A methionine lay in the middle of this site, on a helix otherwise crowded with charged side chains. It belonged to our target, a DUF1492 domain-containing protein from Megasphaera, and a nanobody had been modelled around it.

Here is the target: MTATEYLESIRRLDVRLRMKEKERACVEQDICSIQAIDYSKDHVSGTHTADIADKITRLDDIIAEIEREWDELINRRAAARRLIRTMPDGIGQELLIAVYVRARDIHEVADDMHVSRSQFYRMRMAAIQEFAPYYHKLGQIGTP

And here is the starting nanobody: EVQLVESGGGLVQAGGSLRLSCVASGINLDNNVLAWYRQPPGNERDWVATIDVTTAYYADSVKGRFTVSRDNAKNTLYLQMNSLEPEDTATYYCWDDQTDIWGQGTLVTVSS

Every structure and binding outcome I describe was a prediction, with no affinity measurement behind it. Numbering runs sequentially along each chain, without an antibody scheme.

That methionine, target M19, met binder Y37, W47, T50 and W95, so both the framework and the CDR loops took part. From there a script made substitutions, always on the best design so far. Try calling each result as we go.

## Round 1: All three loops

We began with D30->T, Y57->S and D100->R. In CDR1, D30 had formed a salt bridge with target R117 and a backbone hydrogen bond to H107. In CDR2, Y57 had rested against target R12 and V15, and in CDR3, D100 had paired with target K22.

Versus the starting design, the trio was predicted to bind far worse. No reliable pose emerged. Removing two salt bridges and putting an arginine near a lysine probably hurt, though the effects could not be separated.

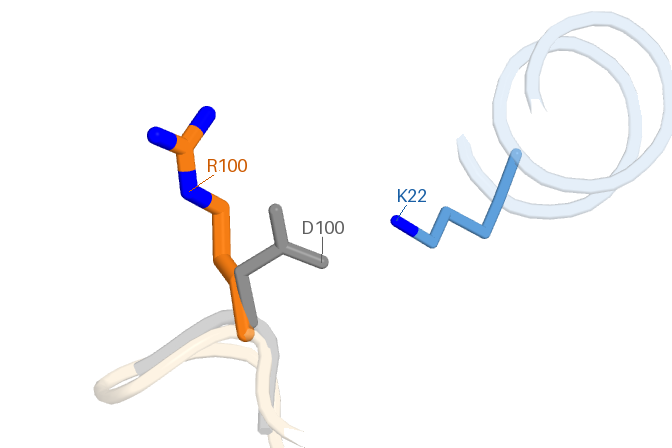
D100->R is overlaid on the earlier pose near target K22, with the old side chain gray, the new one orange and the target's residues blue. The close-ups each come from a single predicted structure, whose polar contacts are dashed; the description keeps to bonds found in a majority of the models.

## Round 2: Two CDR3 aspartates

Next came D97->G and D100->P, replacing the salt-bridge partners of target R18 and K22.

The binder bearing both was expected to hold the target far less tightly than the starting design. Its placement was uncertain. Lost charge pairing was one plausible cause, and a loop reshaped by flexible glycine and rigid proline was another.

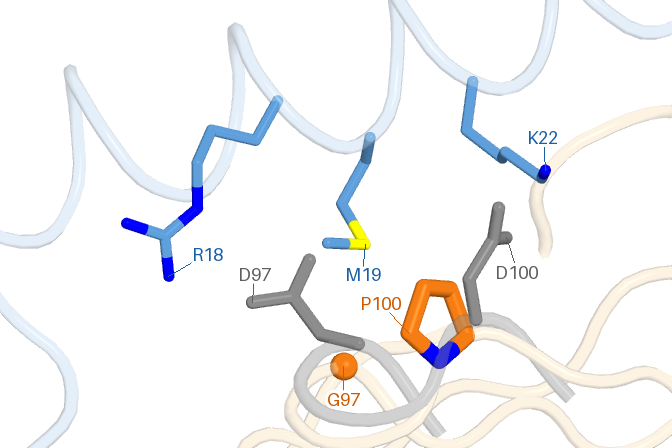
D97->G and D100->P are overlaid on the earlier pose beside target R18, M19 and K22.

## Round 3: Position 30

D30->K reversed the charge of the CDR1 residue that had contacted target H107 and R117.

Set against the starting design, the lysine lost by a wide margin in predicted binding. There was no trustworthy complex to inspect, but attraction to target R117 had presumably become repulsion.

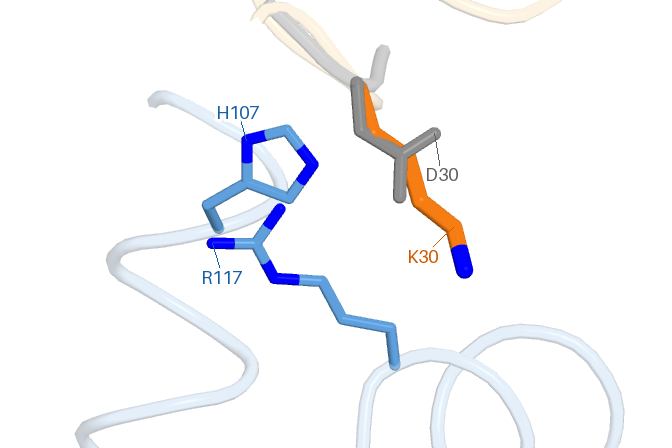
D30->K is overlaid on the earlier pose beside target H107 and R117.

## Round 4: Position 33

V33->H changed a CDR1 valine that had only grazed target R11, V15, R18 and M19.

Compared with the starting design, modelled binding was far worse, and no convincing arrangement was found. Perhaps the larger, polar ring did not fit among those four residues. Light contact need not mean spare room.

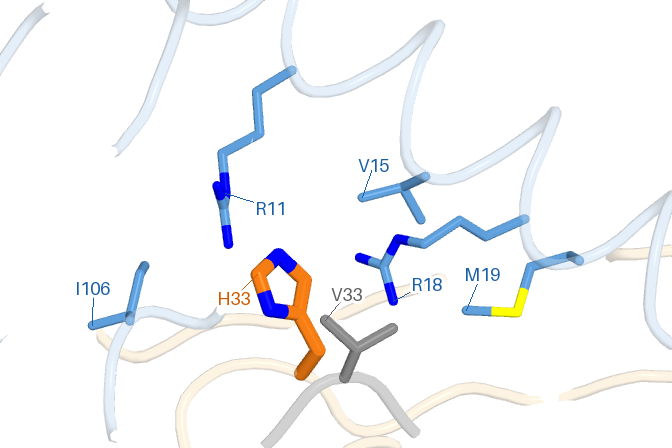
V33->H is shown among target R11, V15, R18, M19 and I106.

## Round 5: Position 31

Still in CDR1, N31->D replaced an asparagine that had just brushed target H107.

The binder carrying it was predicted to engage more tightly than the starting design, and became the best design so far. D31 formed a salt bridge with target R117, and both hydrogen-bonded to and leaned on target Y121. Aspartate has nearly the shape of asparagine, so the likely benefit was a negative charge within reach of that arginine.

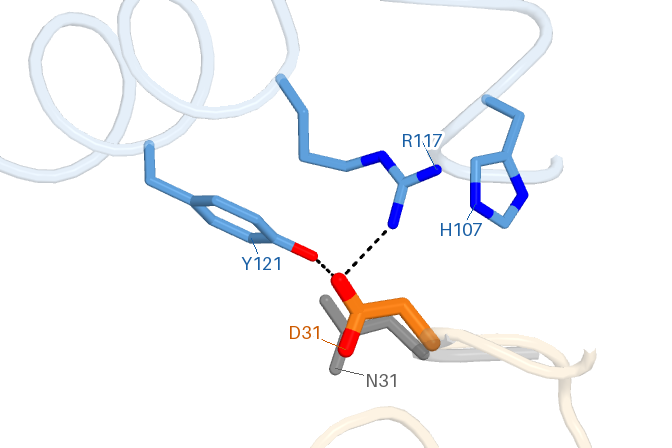
N31->D is shown with target H107, R117 and Y121.

## Round 6: Position 57

With D31 carried forward, Y57->Q replaced the CDR2 tyrosine lying across target R12, V15 and R16.

In computed binding, the advantage went heavily to the best design so far. The variant could not be placed with confidence. In this version of the loop, the broad ring apparently supplied packing that glutamine could not.

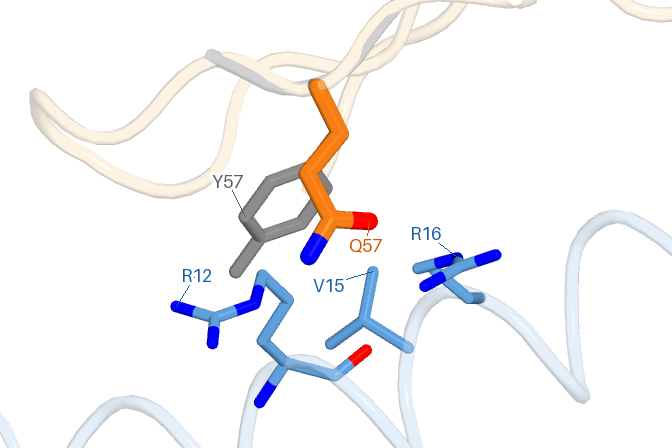
Y57->Q is overlaid on the earlier pose beside target R12, V15 and R16.

## Round 7: Along CDR2

V53->F, T55->D and Y57->Q came together. V53 had skimmed target I106 and Y121, T55 had hardly reached target E8, and Y57 had covered target R12, V15 and R16.

Versus the best design so far, this combination was predicted to bind better, and all three substitutions were kept. F53 nestled against target R11, V99, I106, Y121 and R124. D55 made a salt bridge with target R12, while Q57 lay against that arginine and hydrogen-bonded to its backbone. Elsewhere, binder D30 lost its hydrogen bond to target H107, and D31 its packing on target Y121.

Notice that Y57->Q had been costly alone. Its companions probably compensated, with a ring filling a partly hydrophobic patch and an acid meeting an arginine, but neither was tested separately.

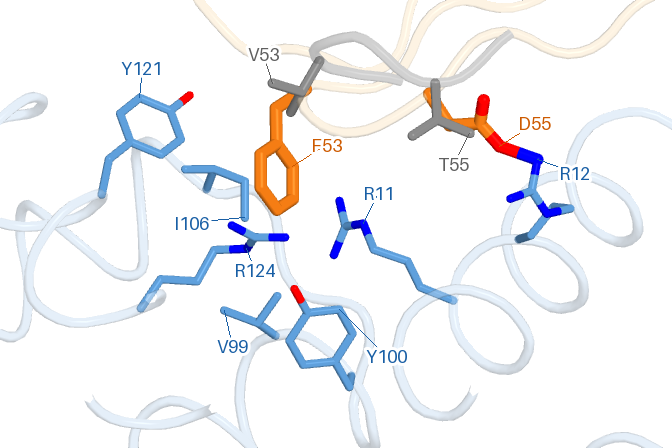
V53->F and T55->D are shown with target R11, R12, V99, I106, Y121 and R124.

## Round 8: Position 52

D52->R replaced the CDR2 aspartate paired with target R11.

The resulting binder was expected to engage far less tightly than the best design so far. It had no dependable pose, and the simplest reading was that two arginines repelled where a salt bridge had been.

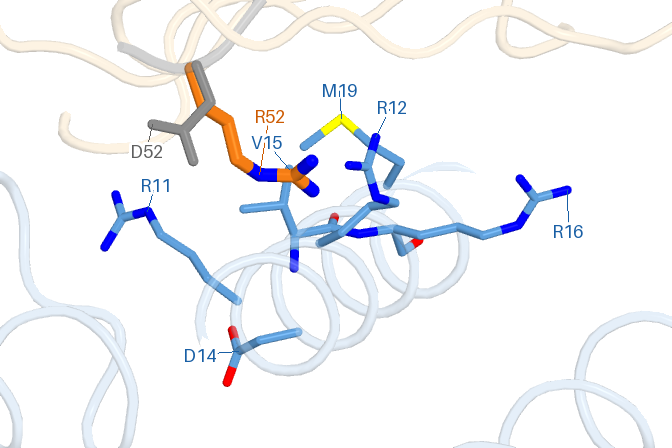
D52->R is overlaid on the earlier pose near target R11, R12, V15 and M19.

## Round 9: Positions 52, 53 and 57

This round combined D52->Q, F53->I and Q57->W. D52 had paired with target R11, F53 had occupied the patch around target I106 and Y121, and Q57 had held target R12.

The binding prediction strongly favored the best design so far, and left the variant's position unresolved. A lost charge, a smaller hydrophobic side chain or a bulky tryptophan could each have contributed.

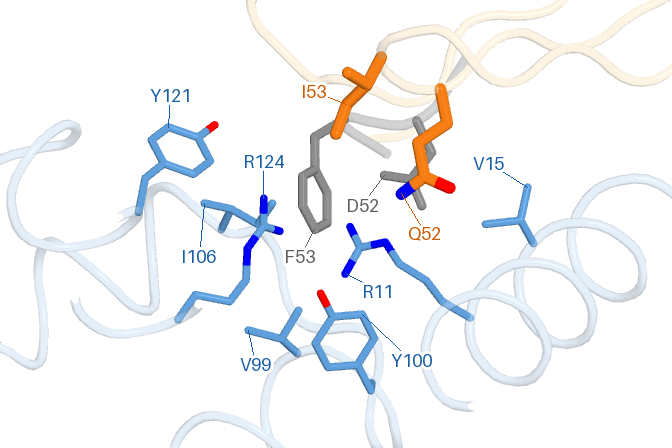
F53->I and D52->Q are shown with target R11, V99, I106, Y121 and R124.

## Round 10: Positions 55, 57 and 95

Then came D55->Q, Q57->E and W95->T. D55 and Q57 had both gripped target R12, while W95 in CDR3 had pressed on target M19 and K22.

Relative to the best design so far, predicted binding was far worse, even though new contacts appeared. Q55 touched target E8 and hydrogen-bonded to R12. E57 lay along target R12 and formed a salt bridge with R16. T95 touched and hydrogen-bonded to target K22, but no longer packed against M19. Binder Q98 and T99 gained hydrogen bonds to target D105 and K22, respectively, while binder D100 lost its bridge to K22.

The added polar contacts probably could not repay the loss of a large ring over the methionine and of the earlier salt bridges.

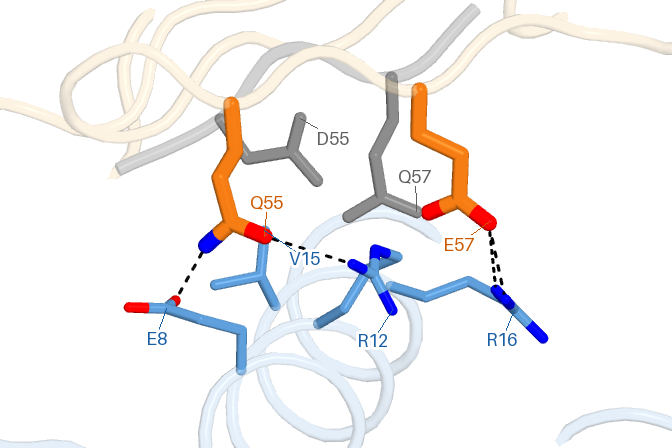
Q57->E and D55->Q are shown with target E8, R12, V15 and R16.

## Round 11: Positions 54 and 97

T54->R arrived with D97->Y. In CDR2, T54 had made glancing contact with target E8 and R124, while D97 had paired with target R18.

With these substitutions, the modelled grip was far weaker than that of the best design so far, and no clear pose emerged. Both made the binder more positive opposite an arginine-rich surface, and both added bulk, so charge or crowding may have been responsible.

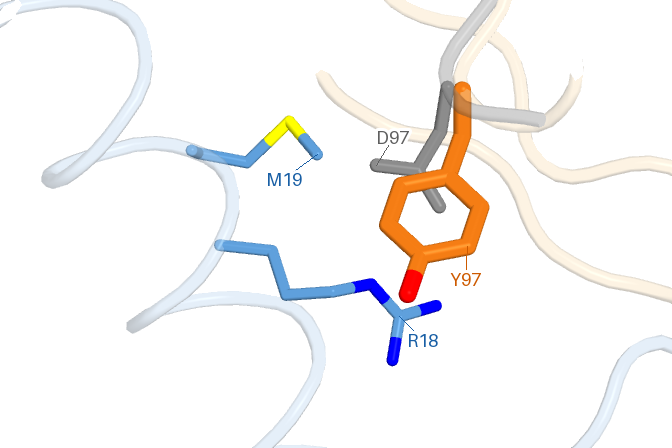
D97->Y is overlaid on the earlier pose beside target R18 and M19.

## Round 12: Position 53

F53->P removed the ring seated among target R11, V99, I106, Y121 and R124.

The best design so far came out well ahead in predicted binding. The variant could not be reliably positioned. Proline likely left the patch uncovered, but may also have distorted CDR2, so this was no clean measure of the ring's worth.

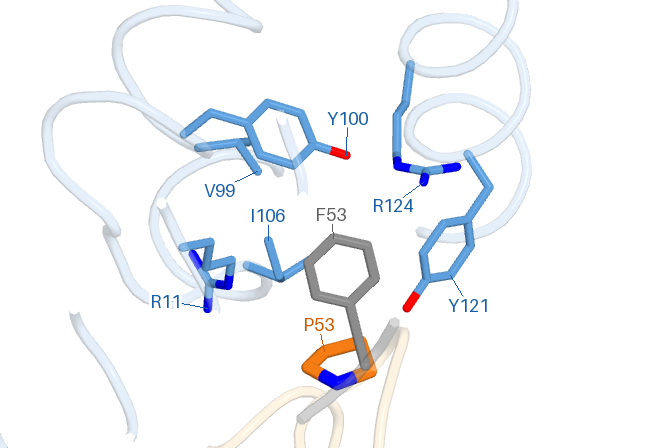
F53->P is overlaid on the earlier pose among target R11, V99, I106, Y121 and R124.

## Round 13: Positions 31, 53 and 57

Here F53->P accompanied two reversions, D31->N and Q57->Y. At this stage D31 had touched target I106 and hydrogen-bonded to Y121, F53 had filled the adjoining patch, and Q57 had contacted target R12.

Versus the best design so far, the set was computed to bind far worse, with no credible complex. Restoring the tyrosine apparently could not offset the proline and the missing acid.

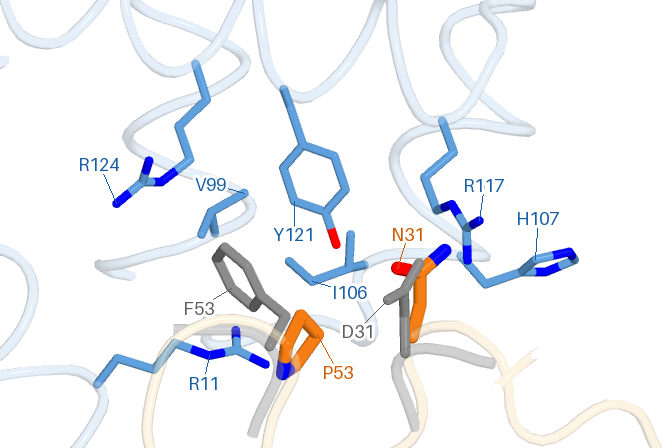
F53->P and D31->N are overlaid on the earlier pose near target R11, I106, R117 and Y121.

## Round 14: Position 52 again

D52->E lengthened the partner of target R11 by one methylene group.

This binder was predicted to engage less tightly than the best design so far, though the drop was smaller than with arginine. E52 kept the salt bridge, D31 regained packing on target Y121, and binder Q98 hydrogen-bonded to target H107. However, F53 lost its packing against target R11 and V99, suggesting that the longer acid disturbed its neighbor.

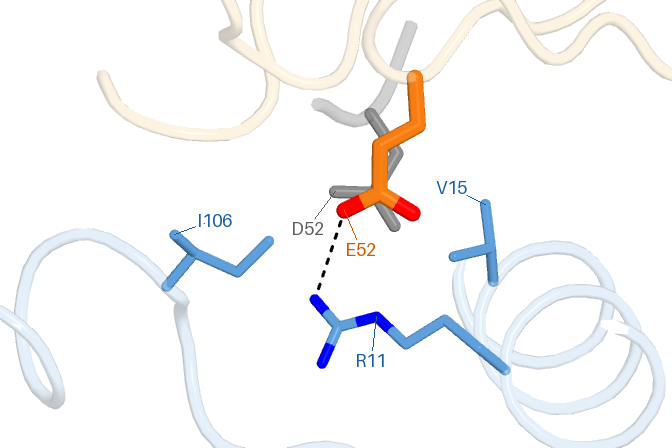
D52->E is shown with target R11, V15 and I106.

## Round 15: Positions 54 and 98

T54->I was paired with Q98->N. T54 had scarcely met target E8 and R124, while Q98 in CDR3 had hydrogen-bonded to target E108.

Against the best design so far, the advantage in predicted binding went to the variant, and both substitutions stayed. I54 settled against target E8, R11 and R12, and N98 hydrogen-bonded to target D105. Isoleucine may have suited the hydrocarbon stems of those charged residues, and the shorter amide may have fitted its partner well. The credit could not be divided.

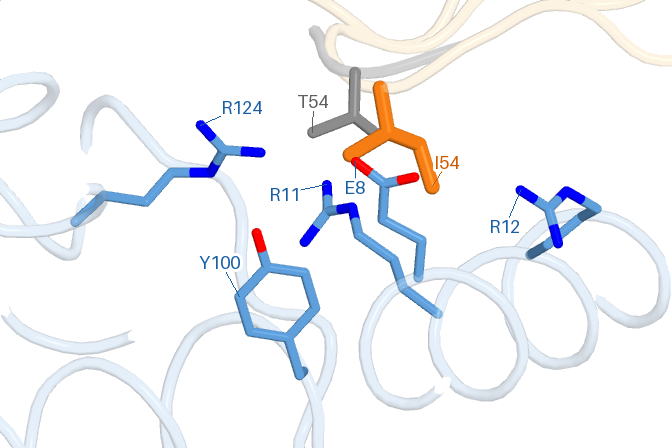
T54->I is shown with target E8, R11, R12, Y100 and R124.

## What this target asked for

That variant was the best overall, predicted to bind far better than the start, with a confidently modelled interface. It carried N31->D, V53->F, T54->I, T55->D, Y57->Q and Q98->N.

Here is its sequence: EVQLVESGGGLVQAGGSLRLSCVASGINLDDNVLAWYRQPPGNERDWVATIDFIDAQYADSVKGRFTVSRDNAKNTLYLQMNSLEPEDTATYYCWDDNTDIWGQGTLVTVSS

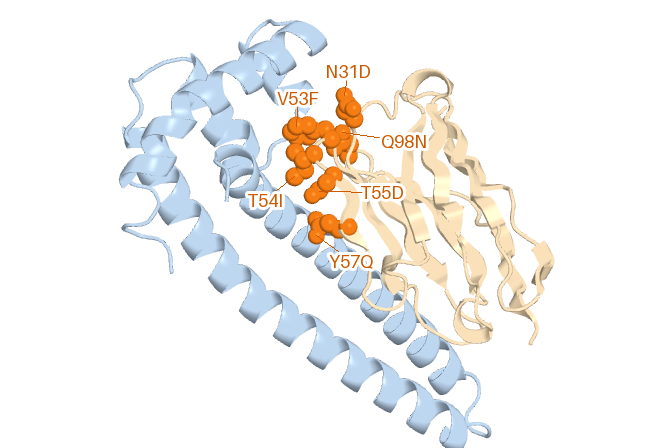
The final complex shows the target in pale blue and the binder in pale orange, with side chains that differ from the start as orange spheres.

Above all, the predictions favored acids facing this target's basic residues. Binder D30 and D31 met target R117, D52 met R11, D55 met R12, D97 met R18, and D100 met K22. At binder position 52, length counted too, with aspartate preferred to glutamate.

Between those charges, the favored designs offered nonpolar packing: a small valine at 33, an aromatic ring at 53, a branched side chain at 54, and tryptophan at 95 over target M19. Amides at 57 and 98 supplied hydrogen bonds, although glutamine at 57 was favored only alongside F53 and D55. Framework residues Y37, W47 and W102 covered the target helix from M19 to C26, while E44 and D46 paired with target K55 and R58, but none of these was varied.

The predictions argued against reversing the charge at binder positions 30 or 52, putting histidine at 33, or placing proline at 53. Every combination that removed D97, D100 or W95 also fared poorly. What they favored was short acids aimed at the target's arginines and lysines, with close-fitting hydrophobic side chains in between.